Student: An exposed phenylalanine juts from a helix at this site. What protein is it on?

Tutor: The target is an HTH iclR-type domain-containing protein, paired here with an 81-residue minibinder. Every structure and verdict we discuss comes from computation, not measurement.

Student: The target sequence is: MREPAPWMQMPIDDRILEALDTSGLVLSPSVIAFNIDKSRSEVNRRLSELVDHGFVERVKRGYYEITNAGKQYLAGDIDPNDI

The starting binder, our first baseline, is: MSKKERAKELAKEFAELTREAIEIMETADPGQNKILYALIFEGLMAKEEYLSSGYDDDDEEAFEIDINNLKKLIEQIRKEQ

Binder Y37 rests on that phenylalanine, target F34, and binder Q76 hydrogen-bonds to the target's S23 backbone. Should Y37->W/Q76->Y be avoided?

Tutor: Yes, predicted binding drops sharply. No reliable pose emerges, so the contacts cannot tell us which larger side chain is responsible.

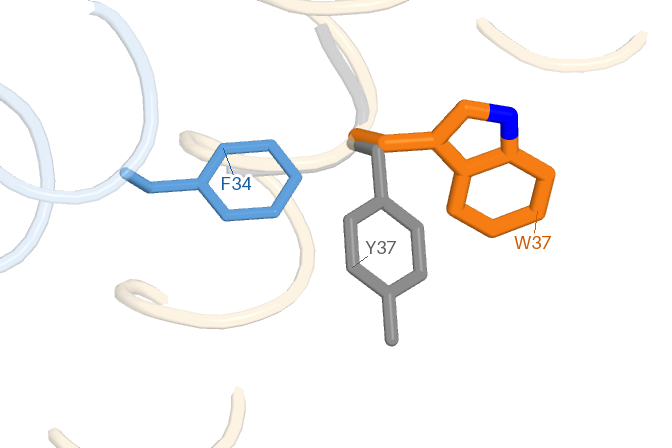
Y37->W beside target F34, with the old side chain gray, the new one orange and the target blue. Throughout, dashed lines are the polar contacts of just the one model drawn; the description keeps to bonds found in a majority of the models.

Student: Binder E42 hydrogen-bonds to target S28 and Y63, binder E61 lies against target K60, and binder D66 hydrogen-bonds to target Y63. Could E42->H/E61->A/D66->G give a tighter hold?

Tutor: No, a far looser predicted hold, with no dependable placement. Removing three carboxylates probably strips away too much polar pairing.

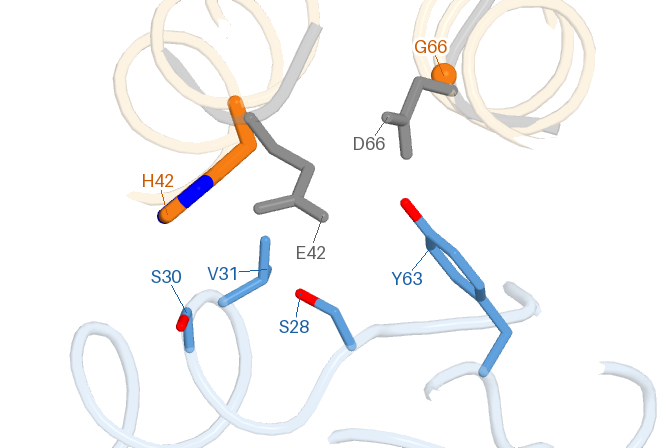
E42->H and D66->G with target S28, S30, V31 and Y63.

Student: Binder K34 touches target F34 and N35 and forms a salt bridge with target D37, while binder D66 bonds to target Y63. Does K34->R/D66->E tend to improve or spoil binding?

Tutor: It is predicted to improve it, and becomes the baseline. R34 gives up the salt bridge but hydrogen-bonds to the backbones of both target F34 and N35, and E66 keeps its predecessor's bond. Arginine's extra donors may help, though neither substitution is tested alone.

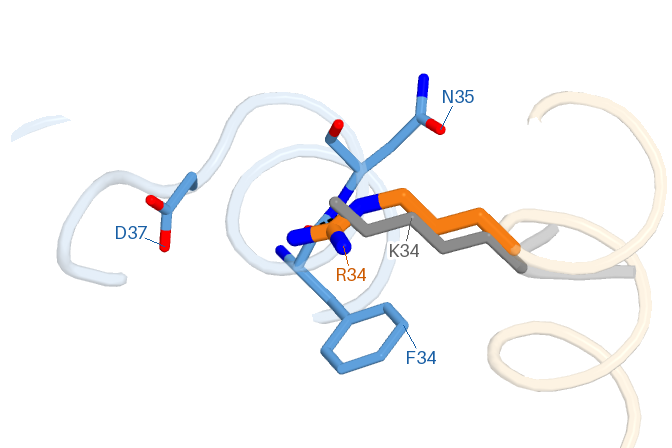
K34->R with target F34, N35 and D37.

Student: Binder A38 nestles against target V31 and F34, and binder K72 against target L25. Does A38->F/K72->R raise, lower or preserve binding?

Tutor: It greatly lowers predicted binding, leaving the pose uncertain. A phenyl ring may not fit where a methyl group sat.

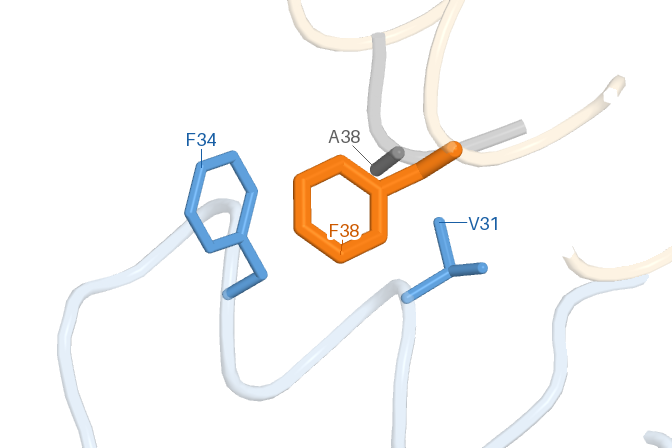
A38->F with target V31 and F34.

Student: Binder A62 touches target Y63, while binder F63 has no lasting target contact. Could A62->S/F63->L cost some grip?

Tutor: No, the predicted grip tightens, and this is the new baseline. S62 stays against target Y63 and adds a hydrogen bond to target K60. That hydroxyl plausibly helps, although L63, still without a steady contact, could act indirectly.

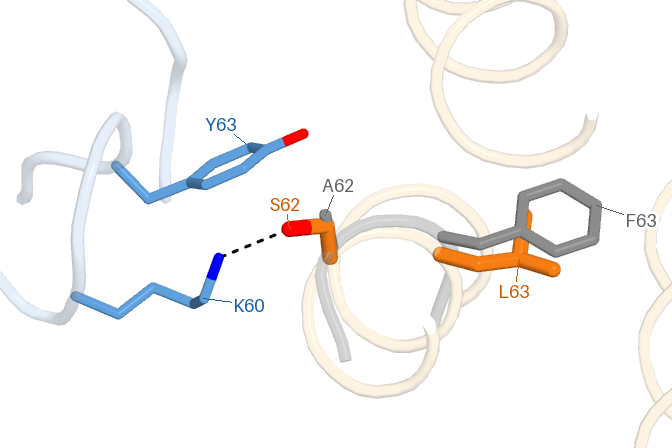
A62->S and F63->L with target K60 and Y63.

Student: Binder R34 bonds to the backbone of target F34 and N35, and binder E61 leans on target K60. Should R34->E/E61->D be avoided?

Tutor: Yes, modelled binding falls steeply. D61 keeps its contact, but E34 only grazes its partners, and binder E42 loses its bond to target S28. Glutamate cannot donate to backbone carbonyls and may be repelled by target D37.

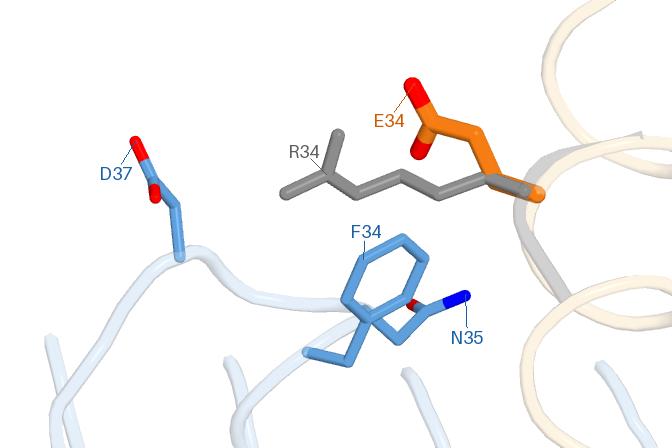
R34->E with target F34, N35 and D37.

Student: Binder I35 brushes target S23, L25 and N35, and binder S62 bonds to target K60. Binder N69 touches target L25 and bonds to the target's V26 backbone. Could I35->L/S62->N/N69->A tighten the hold?

Tutor: No, the predicted hold is looser. L35 remains marginal and N62 keeps the bond, but A69 hardly reaches the target. Losing that backbone hydrogen bond is the likeliest cost.

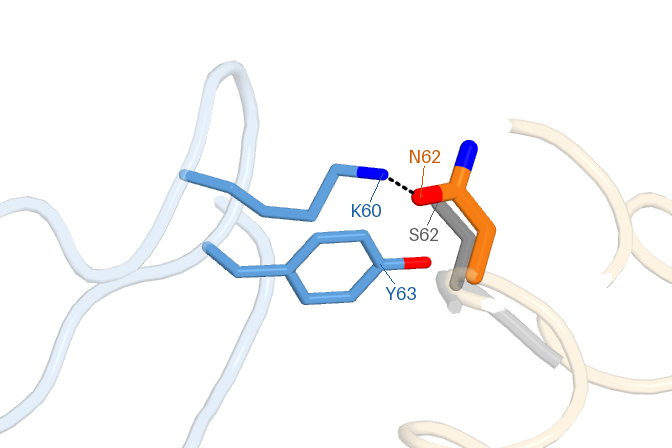
S62->N with target K60 and Y63.

Student: Binder R34 lies along target F34 and N35, while binder E42 bonds to target S28 and touches target V31. Would R34->Q/E42->I improve or spoil binding?

Tutor: It spoils it badly in the prediction. Q34 keeps only target N35, and I42 sits against target S30 and V31 without a hydrogen bond. Hydrophobic contact seems a poor replacement for pairing with the serine hydroxyl.

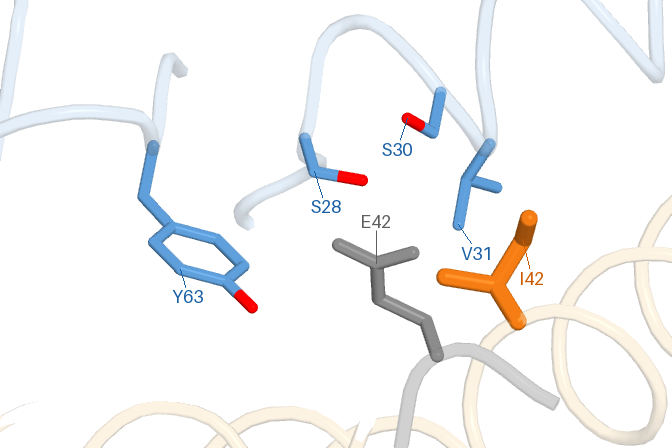
E42->I with target S28, S30, V31 and Y63.

Student: Binder I35 skims the target, binder L39 touches target V31, and binder I65 sits among target V26, K60 and Y63. What does I35->L/L39->F/I65->E do to binding?

Tutor: It lowers predicted binding drastically, and no convincing complex forms. Burying a charge in the greasy spot at binder position 65 is a plausible cause, though F39 might also crowd the interface.

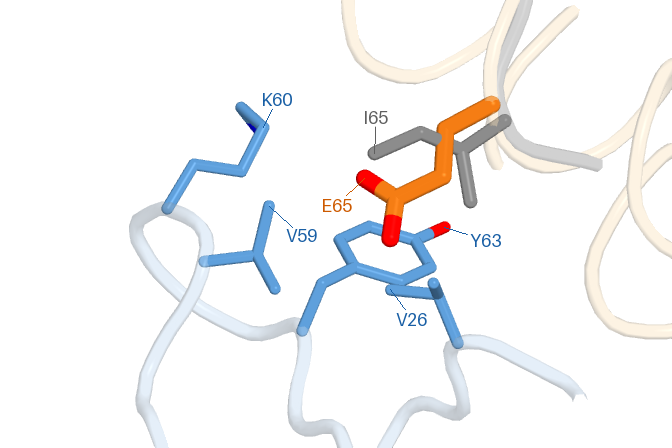
I65->E, overlaid on the baseline's pose, with target V26, V59, K60 and Y63.

Student: Binder L39 and E42 both touch target V31, and E42 bonds to target S28. Could L39->I/E42->L cost some grip?

Tutor: Yes, the modelled grip loosens greatly. I39 makes only glancing contact, and L42 rests on target S30 and V31. Like isoleucine there, it cannot hydrogen-bond to target S28, which probably matters.

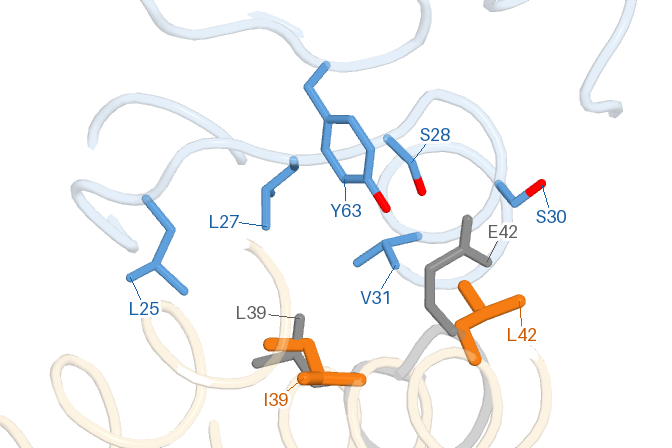
E42->L and L39->I with target L25, L27, S28, S30, V31 and Y63.

Student: Binder I35 is barely in contact, binder A38 sits against target V31 and F34, and binder L73 has no steady partner. Should I35->L/A38->S/L73->Y be avoided?

Tutor: No, it boosts predicted binding and becomes the baseline. L35 rests on target N35 and bonds to it through its own backbone. S38 keeps alanine's contacts and also bonds to target N35, while Y73 reaches target L25. These gains apparently outweigh binder R34 losing its bond to target N35 and binder L39 easing off target V31, but no single substitution can take the credit.

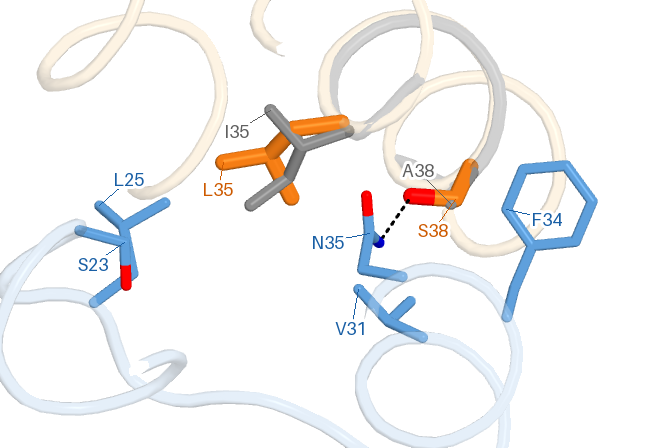
A38->S and I35->L with target S23, L25, V31, F34 and N35.

Student: Binder Y37 touches target F34, and binder S38 and S62 bond to target N35 and K60, respectively. Could Y37->P/S38->L/S62->R give a tighter hold?

Tutor: No, the computed hold weakens. P37 loses contact, L38 lacks serine's hydrogen bond, and R62 bonds to the target's R61 backbone but brings two positive charges together. That repulsion may contribute, as may proline straining the helix.

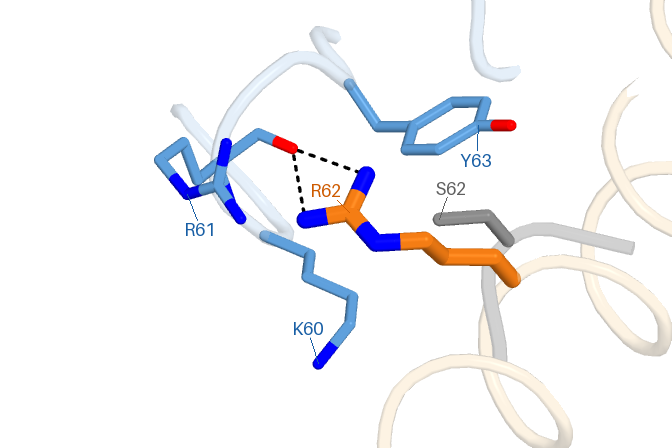
S62->R with target K60, R61 and Y63.

Student: Binder R34, S62 and N69 hydrogen-bond to target F34, K60 and V26, respectively. Does R34->F/S62->V/N69->M improve or spoil binding?

Tutor: It is expected to spoil it severely. The new phenylalanine touches target F34, V62 only brushes target Y63, and M69 spreads over target V26, L27 and Y63. Those hydrogen bonds vanish, as do binder D58's salt bridges to target K60 and R61, and nonpolar contact apparently cannot compensate.

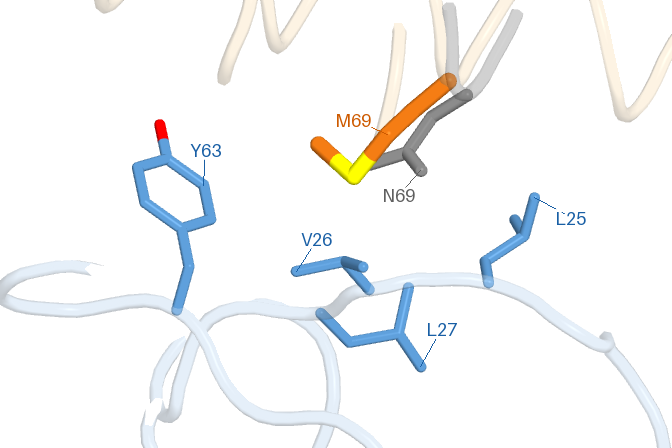
N69->M with target L25, V26, L27 and Y63.

Student: Binder R34 bonds to the target's F34 backbone, and binder E66 to target Y63. Does R34->Q/E66->K raise, lower or preserve binding?

Tutor: It lowers it considerably in the model. Both new residues keep the old contacts, so those alone do not explain it. Binder D58 loses its salt bridges, however, perhaps because K66 makes this helix less attractive to target K60 and R61.

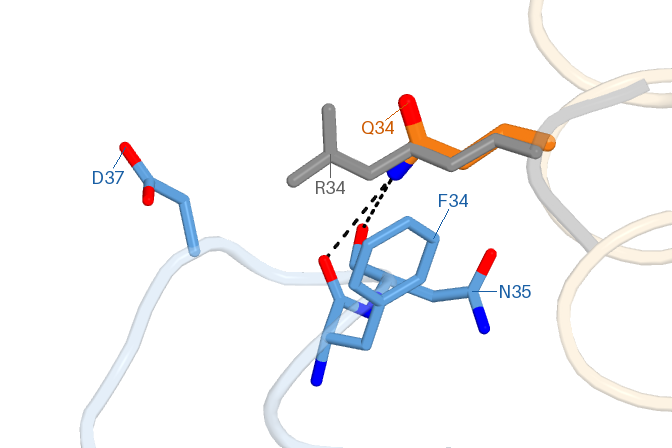
R34->Q with target F34, N35 and D37.

Student: Binder S38 bonds to target N35, and binder E42 to target S28. Could S38->V/E42->H cost some grip?

Tutor: Yes, the predicted grip is much weaker. V38 still touches target V31 and F34, and H42 meets target S30 and V31, but both hydrogen bonds disappear and binder L35 slips off target N35. Those polar links seem to help seat the helix.

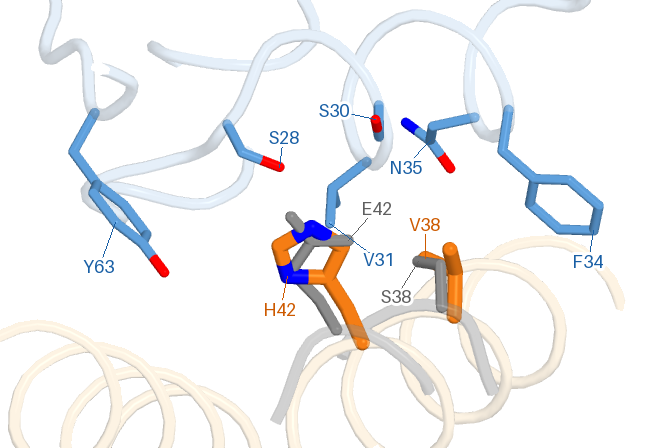
E42->H and S38->V with target S28, S30, V31, F34, N35 and Y63.

Student: Binder L39 now only grazes target L25, L27 and V31, while binder S62 and E66 bond to target K60 and Y63, respectively. Should L39->I/S62->V/E66->Y be avoided?

Tutor: Yes, predicted binding drops. I39 stays marginal, while V62 and Y66 touch the same partners without hydrogen bonds, which probably accounts for some of the decline. Binder Y37 also leaves target F34.

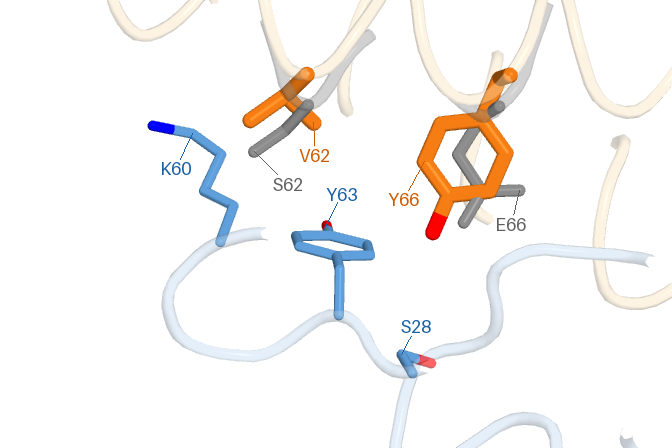
S62->V and E66->Y with target S28, K60 and Y63.

Student: Which design comes out best overall?

Tutor: The one carrying K34->R/I35->L/A38->S/A62->S/F63->L/D66->E/L73->Y. Its interface is modelled with confidence, and its predicted binding is far better than the start's.

Its sequence is: MSKKERAKELAKEFAELTREAIEIMETADPGQNRLLYSLIFEGLMAKEEYLSSGYDDDDEESLEIEINNLKKYIEQIRKEQ

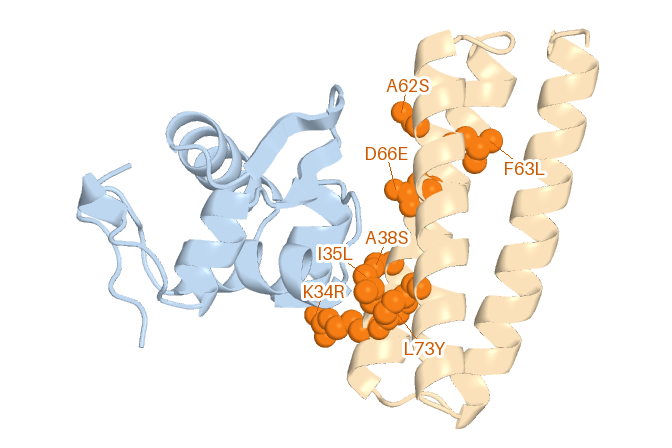
The final complex, with the target pale blue, the binder pale orange and the substituted side chains as orange spheres.

Student: So what does this target want from a binder?

Tutor: The predictions favor two helices that combine snug packing with hydrogen bonds. On the binder's second helix, R34 donates to the target's backbone, L35 and a small, polar S38 engage target N35, and Y37 rests on target F34. Binder E42 pairs with target S28, and every variant replacing it fares far worse.

On the third helix, they favor acidic D58 and E61 facing the target's K60 and R61, a small hydroxyl at 62, and a carboxylate at 66 for target Y63. Binder I65 supplies hydrophobic packing, N69 bonds to the target's V26 backbone, and K72 and Y73 cover target L25.

They disfavor bulk at binder position 38, negative charge at 34 or 65, positive charge at 62 or 66, and trading hydrogen bonds for nonpolar contact. Since the substitutions come in groups, each single-position preference remains an inference.